Reshaping a nanobody against a Beijerinckiaceae host attachment protein

A glutamate stood out at this site on the host attachment protein from Beijerinckiaceae, its negative charge set on a strand beside a hydrophobic patch of valines. A 126-residue nanobody was modelled against this surface. All structures and binding outcomes here were computed, and none came from a measurement.

Target: MHTRVRNRDWMVVCDDRKAIILENEGDAEYPILAVREVMEHASLANRDLDSDKPGRVWESATTARSAIEPADHHDLDEQSFLSDVAERLDALLAASRLQHLIMVAPPRALGVLRKLYSPALRSAIRAEVDQDLVKAPVGELEGKFAVR

Starting nanobody: QVQLVESGGGLVQAGGSLRLSCAASGNTFSTVLVGWYRQTPGSQRELVATIFFDGDGNAGNTNYVDSVKGRFTISGDNAKNTVYLQMSSLKPEDTAVYYCNLENLGARNPDENDYWGQGTQVTVSS

Predicted complex (target, then binder):
């Protein structure tokens, strides 16, 4: 299945810490994805300056202490953030700022989001794509969702 | 190439105020997320505040960590390619090196989507 973004479709690319909300100003053959809003989970810590990727060098000493335990607080923080994302999308729908959207998120985040969709939001979602694309450049997104 | 230069740090008494500036060169604020992070020794950098700029350079939504809400304000002057952090009611626990970050959300190349300044020290004495 190849999901395509149409003229004036919106796209939401999110995970449990960040959501990038885009609008296609182009068409399905030549998408032009304009970033409209960015939401972030404010309580997430970031990494040291010489690495902006997961798996930093001190990771080997800490993997035993943190890698094996999903914290209850993390699950609740994820639900709260994804609830905020769903509420923002409802507000955009109510304001007629968007009419249709494609939801792009990792499978776990989609599982949480599906429980949070209002009927209006569920009707506006044209497709769900179970990929983690929060770090993908806009050009990659445009290519992935163009008609080919 | 984007370069970020922080300024405005220093020593201040508890309850005082500081205004940090982050001046960007080599990029206009278009489709970018600009923010402040802080770091104490032995810890990861933590988010303090961010501000989004859309494709036309208009400032959009802001975001704050809970511990600074009501005390810190992030703002931007796109004409000067500068973002500010107004810090009020400072507490000793706000002591850290403050770093400016720019994330280019419109980057066509992953190598060009994330930039950091060198940091400015903020020290809050009691």
């Amino acid at each position: 299945m190849h999901t395509r973004v149409r003229n004036r479709d919106w796209m939401v690319v999110c995970d449990d810490r960040k959501a990038i909300i885009l609008e296609n100003e182009g068409d399905a053959e030549y998408p032009i994805l304009a970033v409209r809003e960015v939401m972030e989970h404010a309580s997430l810590a970031n990494r040291d300056l010489d690495s902006d990727k997961p798996g930093r060098v001190w990771e080997s000493a800490t993997t035993a202490r943190s890698a094996i335990e999903p914290a209850d607080h993390h699950d609740l923080d994820e639900q709260s953030f994804l609830s905020d994302v769903a509420e923002r999308l409802d507000a955009l729908l109510a304001a007629s700022r968007l009419q249709h959207l494609i939801m792009v998120a990792p499978p776990r985040a989609l599982g949480v989001l599906r429980k949070l969709y209002s009927p209006a939001l569920r009707s506006a979602i044209r497709a769900e794509v179970d990929q983690d694309l929060v770090k993908a450049p806009v050009g990659e997104l445009e290519g992935k969702f163009a008609v080919r | 190439q984007v370069q970020l230069v922080e300024s405005g740090g220093g020593l201040v008494q508890a309850g005082g105020s500081l205004r940090l500036s982050c001046a960007a060169s080599g990029n206009t604020f278009s489709t970018v997320l600009v923010g402040w992070y802080r770091q104490t020794p032995g810890s990861q950098r933590e988010l303090v505040a961010t501000i989004f700029f859309d494709g036309d350079g208009n400032a959009g939504n802001t975001n704050y960590v809970d511990s600074v809400k009501g005390r810190f304000t992030i703002s931007g002057d796109n004409a000067k390619n500068t973002v500010y952090l107004q810090m009020s009611s400072l507490k000793p626990e706000d002591t850290a090196v403050y770093y400016c970050n720019l994330e280019n959300l419109g980057a066509r190349n992953p190598d060009e989507n994330d930039y950091w300044g060198q940091g400015t020290q903020v020290t809050v004495s009691s």

Numbering runs sequentially along each chain, without an antibody scheme. At the start, the binder's Thr50 hydrogen-bonded to that glutamate, target Glu40, while its Phe52 lay along target Val35 to Val38. From CDR3, Glu103 formed a salt bridge with target Lys18. Each step mutated the working design, meaning the best so far, and was compared with it.

Given L33Y + L105R, the first variant was expected to fall far short of the starting design in binding. Binder Leu33 in CDR1 had rested on target Val38 and Glu40, and Leu105 in CDR3 on Val35. The variant had no reliable docked structure. Added bulk or a charge beside a valine could have been responsible, but the mutations were not separated.

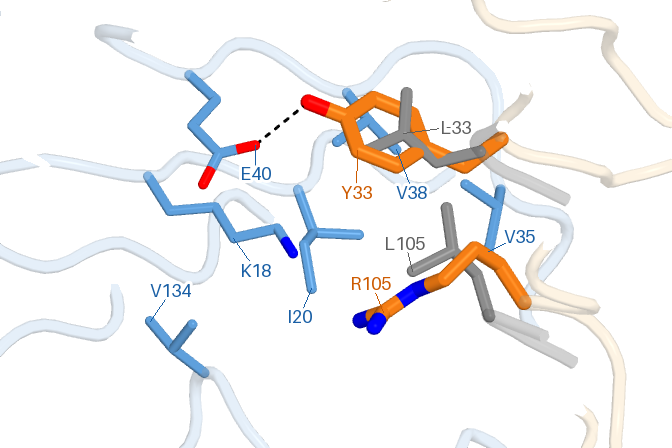
L33Y + L105R near target Lys18, Val35, Val38 and Glu40, with old side chains gray, new ones orange and target residues blue. Each close-up shows one of several predicted models, with close polar atoms joined by dashes; the text counts only contacts that most of the models share.

The L33F + A107M variant came out with much weaker predicted binding and could not be placed with confidence. Binder Ala107 in CDR3 had made a backbone hydrogen bond to target Val138. Both aromatic replacements of Leu33 had now fared badly, hinting at limited room, though each had a companion mutation.

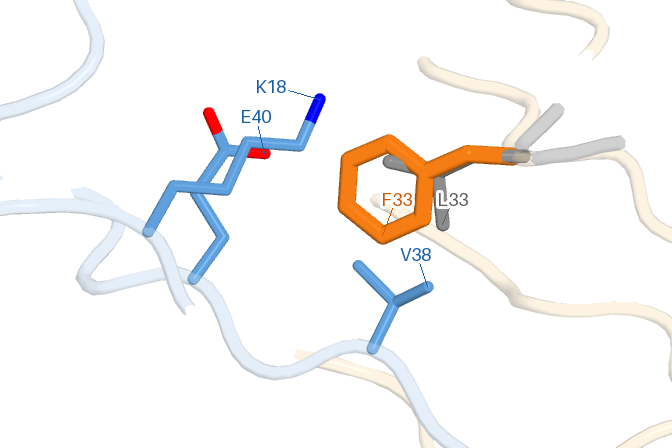
L33F beside target Lys18, Val38 and Glu40.

Bearing E103D, the binder was predicted to hold the target less strongly. Aspartate kept the salt bridge to target Lys18, but it is one methylene shorter than glutamate and may have reached the lysine less comfortably. Glu103 stayed.

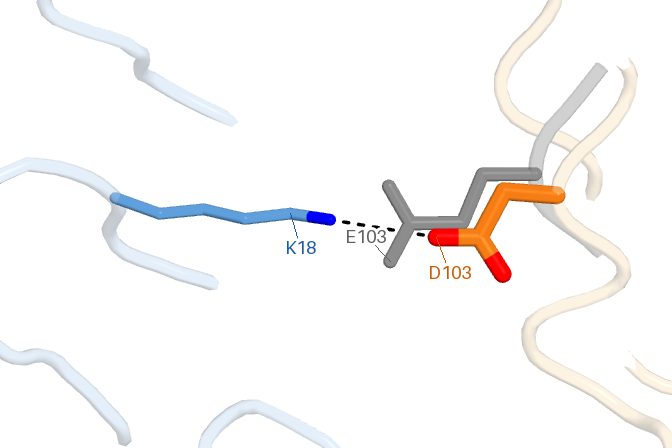
E103D beside target Lys18.

Per the model, P110S probably boosted affinity, and it entered the working design. Binder Pro110 in CDR3 had packed against target Pro137, whereas serine only grazed it. Reduced contact does not explain a gain, but removing proline's backbone constraint may have let the loop settle better.

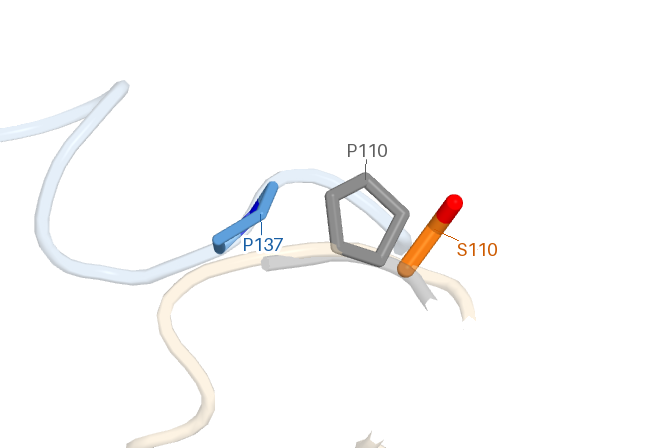
P110S beside target Pro137.

G106A was predicted to bind more loosely than the working design. Glycine and alanine alike only brushed target Val138 from CDR3, while binder Asn63 lost a hydrogen bond to the backbone of target Glu40. Glycine permits backbone angles that alanine disfavors, which could be why it suited this loop.

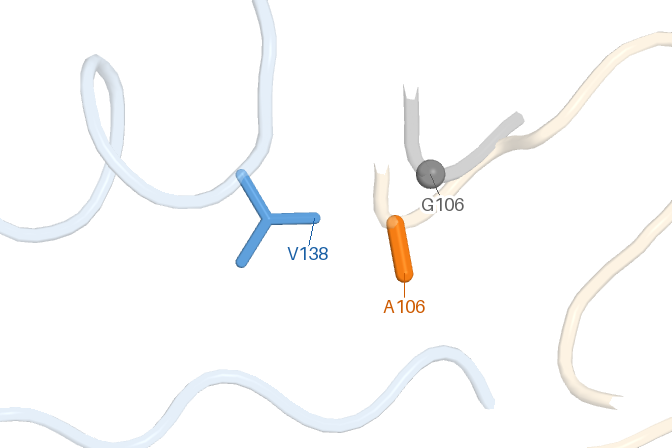
G106A beside target Val138.

With T50S introduced, predicted binding improved. Serine kept this CDR2 position's hydrogen bond to target Glu40 while shedding threonine's methyl group. The neighboring framework gained contacts: Leu47 packed against Glu40, and Asn63 met target Met39 and hydrogen-bonded to the backbone of Val38. The smaller side chain apparently allowed a closer fit, and Ser50 was carried forward.

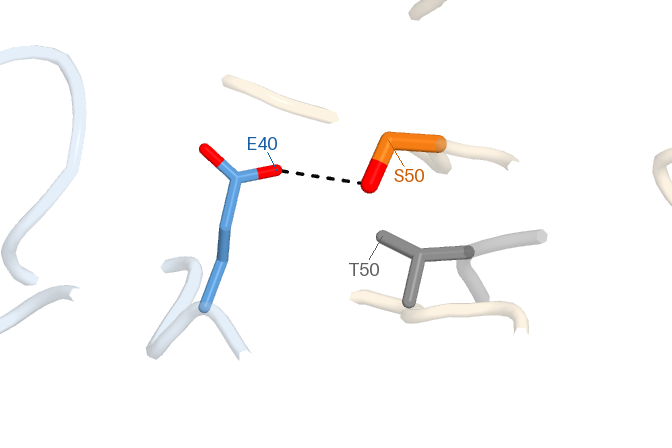
T50S beside target Glu40.

Given N113Y, the variant was expected to fall short of the working design. Neither asparagine nor tyrosine at this CDR3 position made lasting contact with the target, so the contacts offered no explanation. The mutation was set aside.

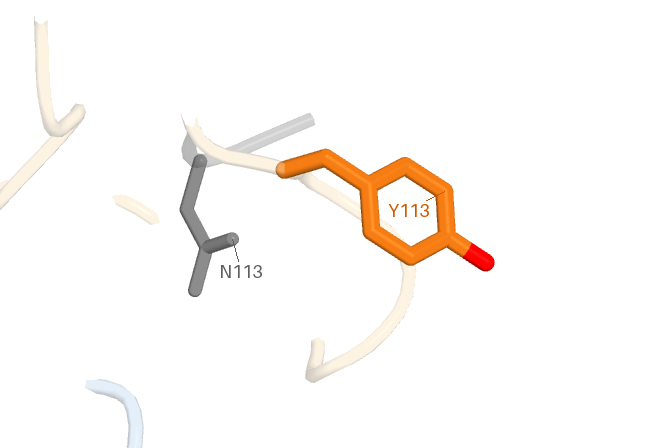
N113Y, with the old binder laid onto the new pose and no target residue close enough to draw.

For F52K, the prediction was much weaker binding, with no dependable pose. The binder's Phe52 ring in CDR2 had covered target Val35, Arg36, Glu37 and Val38. Lysine might seem a match for Glu37, but a flexible, charged chain was probably a poor substitute for that flat face.

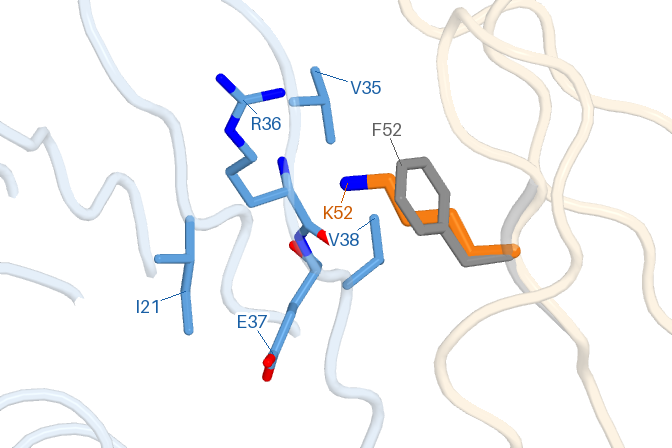
F52K laid onto the earlier design's pose, beside target Val35 to Val38.

Bearing F52W, the binder had about the same predicted strength. Tryptophan covered the same four target residues, though the pose shifted. Binder Glu46 gained contact with target Leu44 and binder Ala107 with target Pro137, while Leu33 came away from Glu40. These changes seemed to balance, and Phe52 remained.

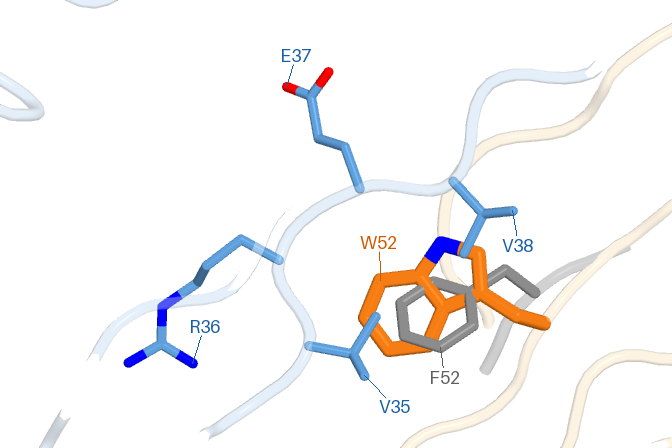
F52W against target Val35 to Val38.

According to the model, F52Y probably lowered affinity sharply. Tyrosine kept the packing along the strand and even added a hydrogen bond to the backbone of target Val35, so the contacts did not account for the drop. One possibility is that burying its hydroxyl cost more than the bond returned.

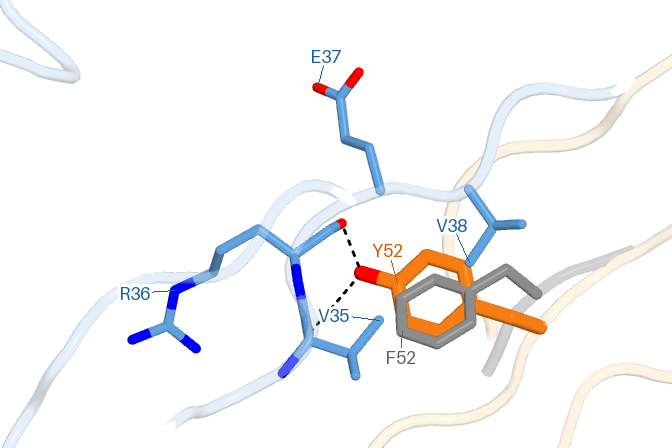
F52Y against target Val35 to Val38.

S50G came out as probably looser than the working design. Without a hydroxyl, the position lost its hydrogen bond to target Glu40. Binder Leu33 also left Glu40, and Asn63 lost its hold on Val38 and Met39. Serine's advantage over threonine thus seemed to depend on being smaller while still donating that bond.

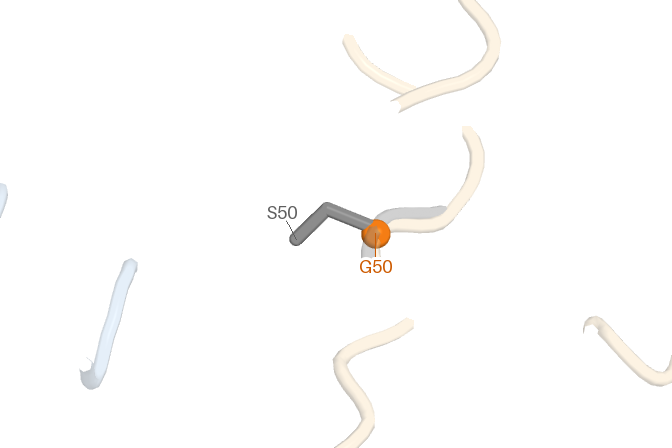
S50G, with the old binder laid onto the new pose and no target residue near enough to show.

When T31V + F52Y was introduced, predicted binding weakened greatly. Valine at position 31 in CDR1 touched target Val35 as threonine had, and Tyr52 hydrogen-bonded to the backbone of Val35 and Arg36. Binder Ala107 and Asn113 gained bonds to the backbone of target Val138 and Lys135, but the Leu33 and Asn63 contacts lost with S50G disappeared here too. Since F52Y alone had fared similarly, little could be concluded about Val31.

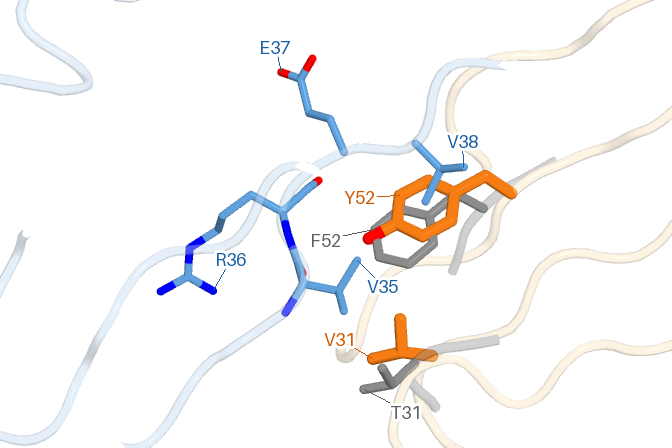
T31V + F52Y near target Val35 to Val38.

Given L33Q + F52W, the variant was expected to trail the working design. Gln33 traded leucine's packing on target Val38 and Glu40 for hydrogen bonds to Lys18 and Glu40. Trp52 kept the strand covered, and Ala107 gained a backbone bond to target Val138. Because F52W alone had been about neutral, glutamine was the likelier cause, suggesting that hydrophobic packing mattered more here than polar bonds.

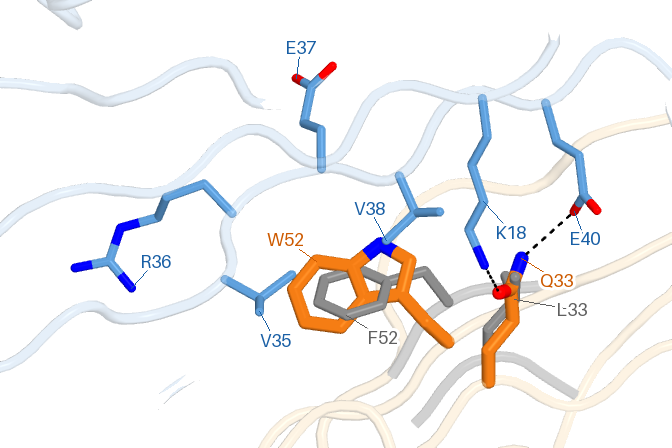
L33Q + F52W near target Lys18, Val35 to Val38 and Glu40.

The F52Q variant had far weaker predicted binding, and no convincing complex emerged. Glutamine, like lysine, lacked the ring that had spanned target Val35 to Val38. Its lack of charge suggested that lysine's charge had not been the whole problem.

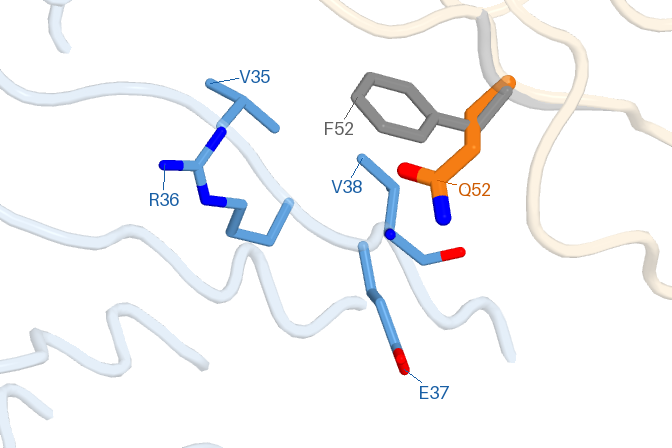
F52Q laid onto the earlier design's pose, beside target Val35 to Val38.

Bearing N104D + N113Y, the binder was predicted to bind more strongly, and both mutations joined the working design. The pose shifted, and Tyr113 now packed on target Lys135 and Pro137, whose aliphatic carbons suit an aromatic ring. The shift also brought binder Glu103 near the like charge of target Glu40. Position 104 in CDR3 made no steady target contact before or after. Yet N113Y alone had been unfavorable, so Asp104 may have helped by reshaping the loop to present the tyrosine. N104D was never tried alone.

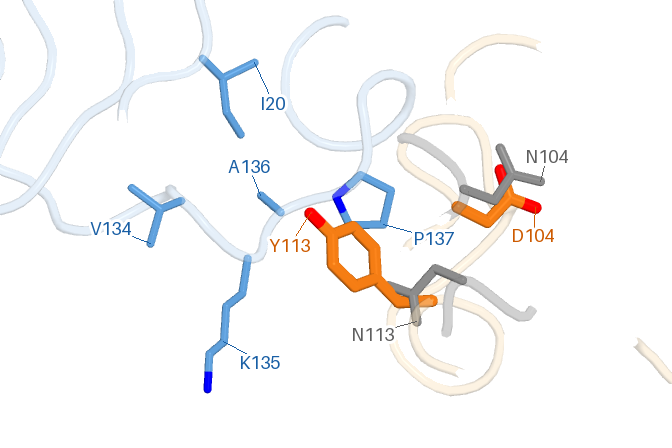
N104D + N113Y near target Ile20 and Val134 to Pro137.

Per the model, L105F probably reduced affinity. Binder Leu105 had packed on target Val35 and by now made a backbone hydrogen bond with Val138. Phenylalanine lost both and met Ile20 and Val38 instead. In the shifted pose, binder Arg108 gained a salt bridge to target Glu142, but Tyr113 left Lys135 and Pro137. The larger ring seemed to displace the loop, and leucine stayed.

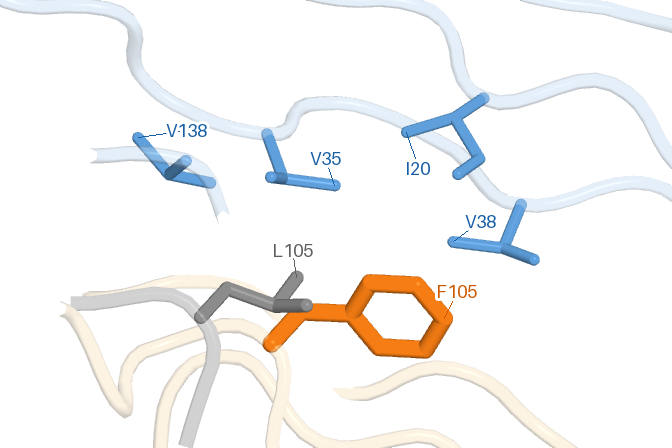
L105F among target Ile20, Val35, Val38 and Val138.

E103Q + Y113Q was predicted to be far looser than the working design. Gln103 removed the like-charge pairing with target Glu40 but reduced the Lys18 salt bridge to a hydrogen bond. Gln113 only skimmed Lys135 and Pro137, the pose moved, and Leu105 lost its backbone bond to Val138. Either mutation, or both, could have caused the decline.

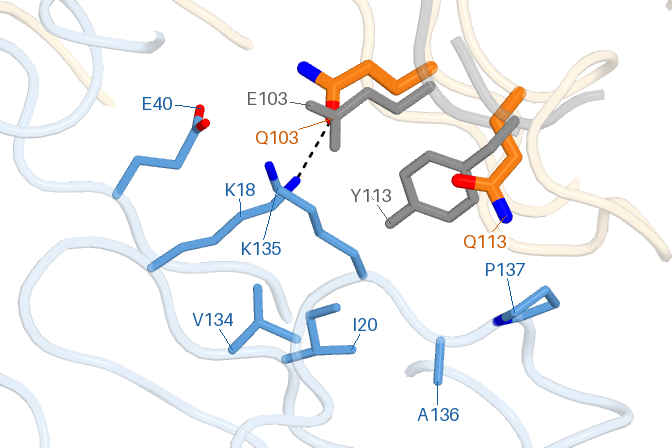
E103Q + Y113Q near target Lys18, Glu40 and Val134 to Pro137.

With F52I introduced, predicted binding fell steeply, and the binder found no trustworthy placement. Isoleucine is hydrophobic, but its branched shape probably could not cover target Val35 to Val38 as a flat ring did. Phe52 was retained.

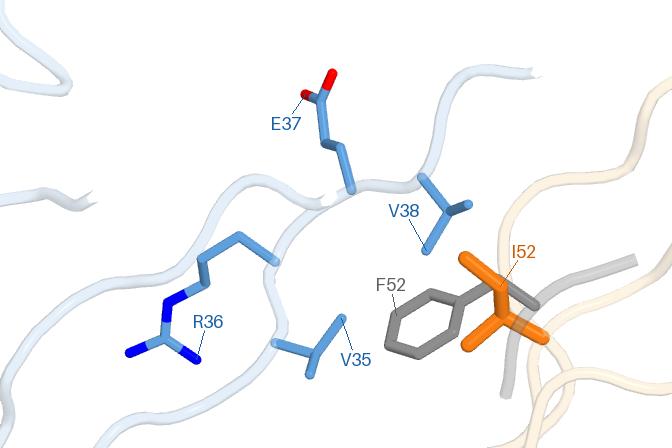
F52I beside target Val35 to Val38.

The best design overall carried T50S + N104D + P110S + N113Y. It had a confidently modelled interface and was predicted to bind far better than the start.

Final nanobody: QVQLVESGGGLVQAGGSLRLSCAASGNTFSTVLVGWYRQTPGSQRELVASIFFDGDGNAGNTNYVDSVKGRFTISGDNAKNTVYLQMSSLKPEDTAVYYCNLEDLGARNSDEYDYWGQGTQVTVSS

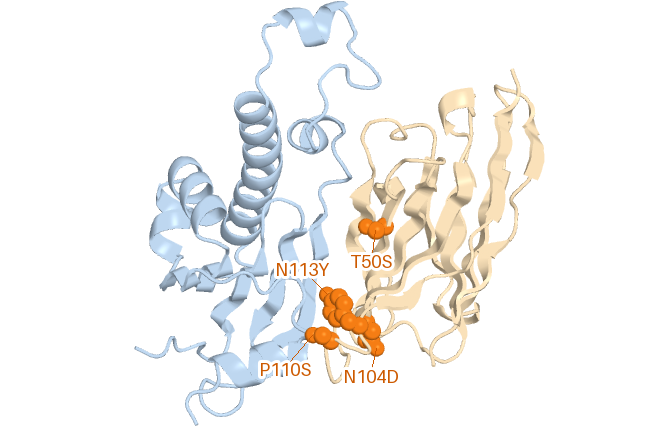
The final complex, with the target pale blue, the binder pale orange and side chains that differ from the start as orange spheres.

Along the target strand from Val35 to Glu40, the predictions favored an aromatic ring without a hydroxyl at binder position 52, either phenylalanine or tryptophan. They favored a small hydrogen-bond donor, serine, at 50 facing Glu40, and leucines at 33 and 105 against the valines. Thr31 and the framework residues Leu47, Asn61, Asn63 and Val65 completed this face, with the asparagines bonding to the target backbone.

In CDR3, the predictions favored glutamate at 103 for target Lys18, glycine at 106, serine over proline at 110, and Tyr113 against target Lys135 and Pro137 when accompanied by Asp104. They argued against tyrosine or the tested nonaromatic residues at 52, glycine at 50, a shorter acid at 103, a bulky ring at 105 and, less certainly, aromatic or polar replacements at 33. Extra hydrogen bonds alone did not ensure better predicted binding, and this target appeared to reward a close fit that left the neighboring contacts intact.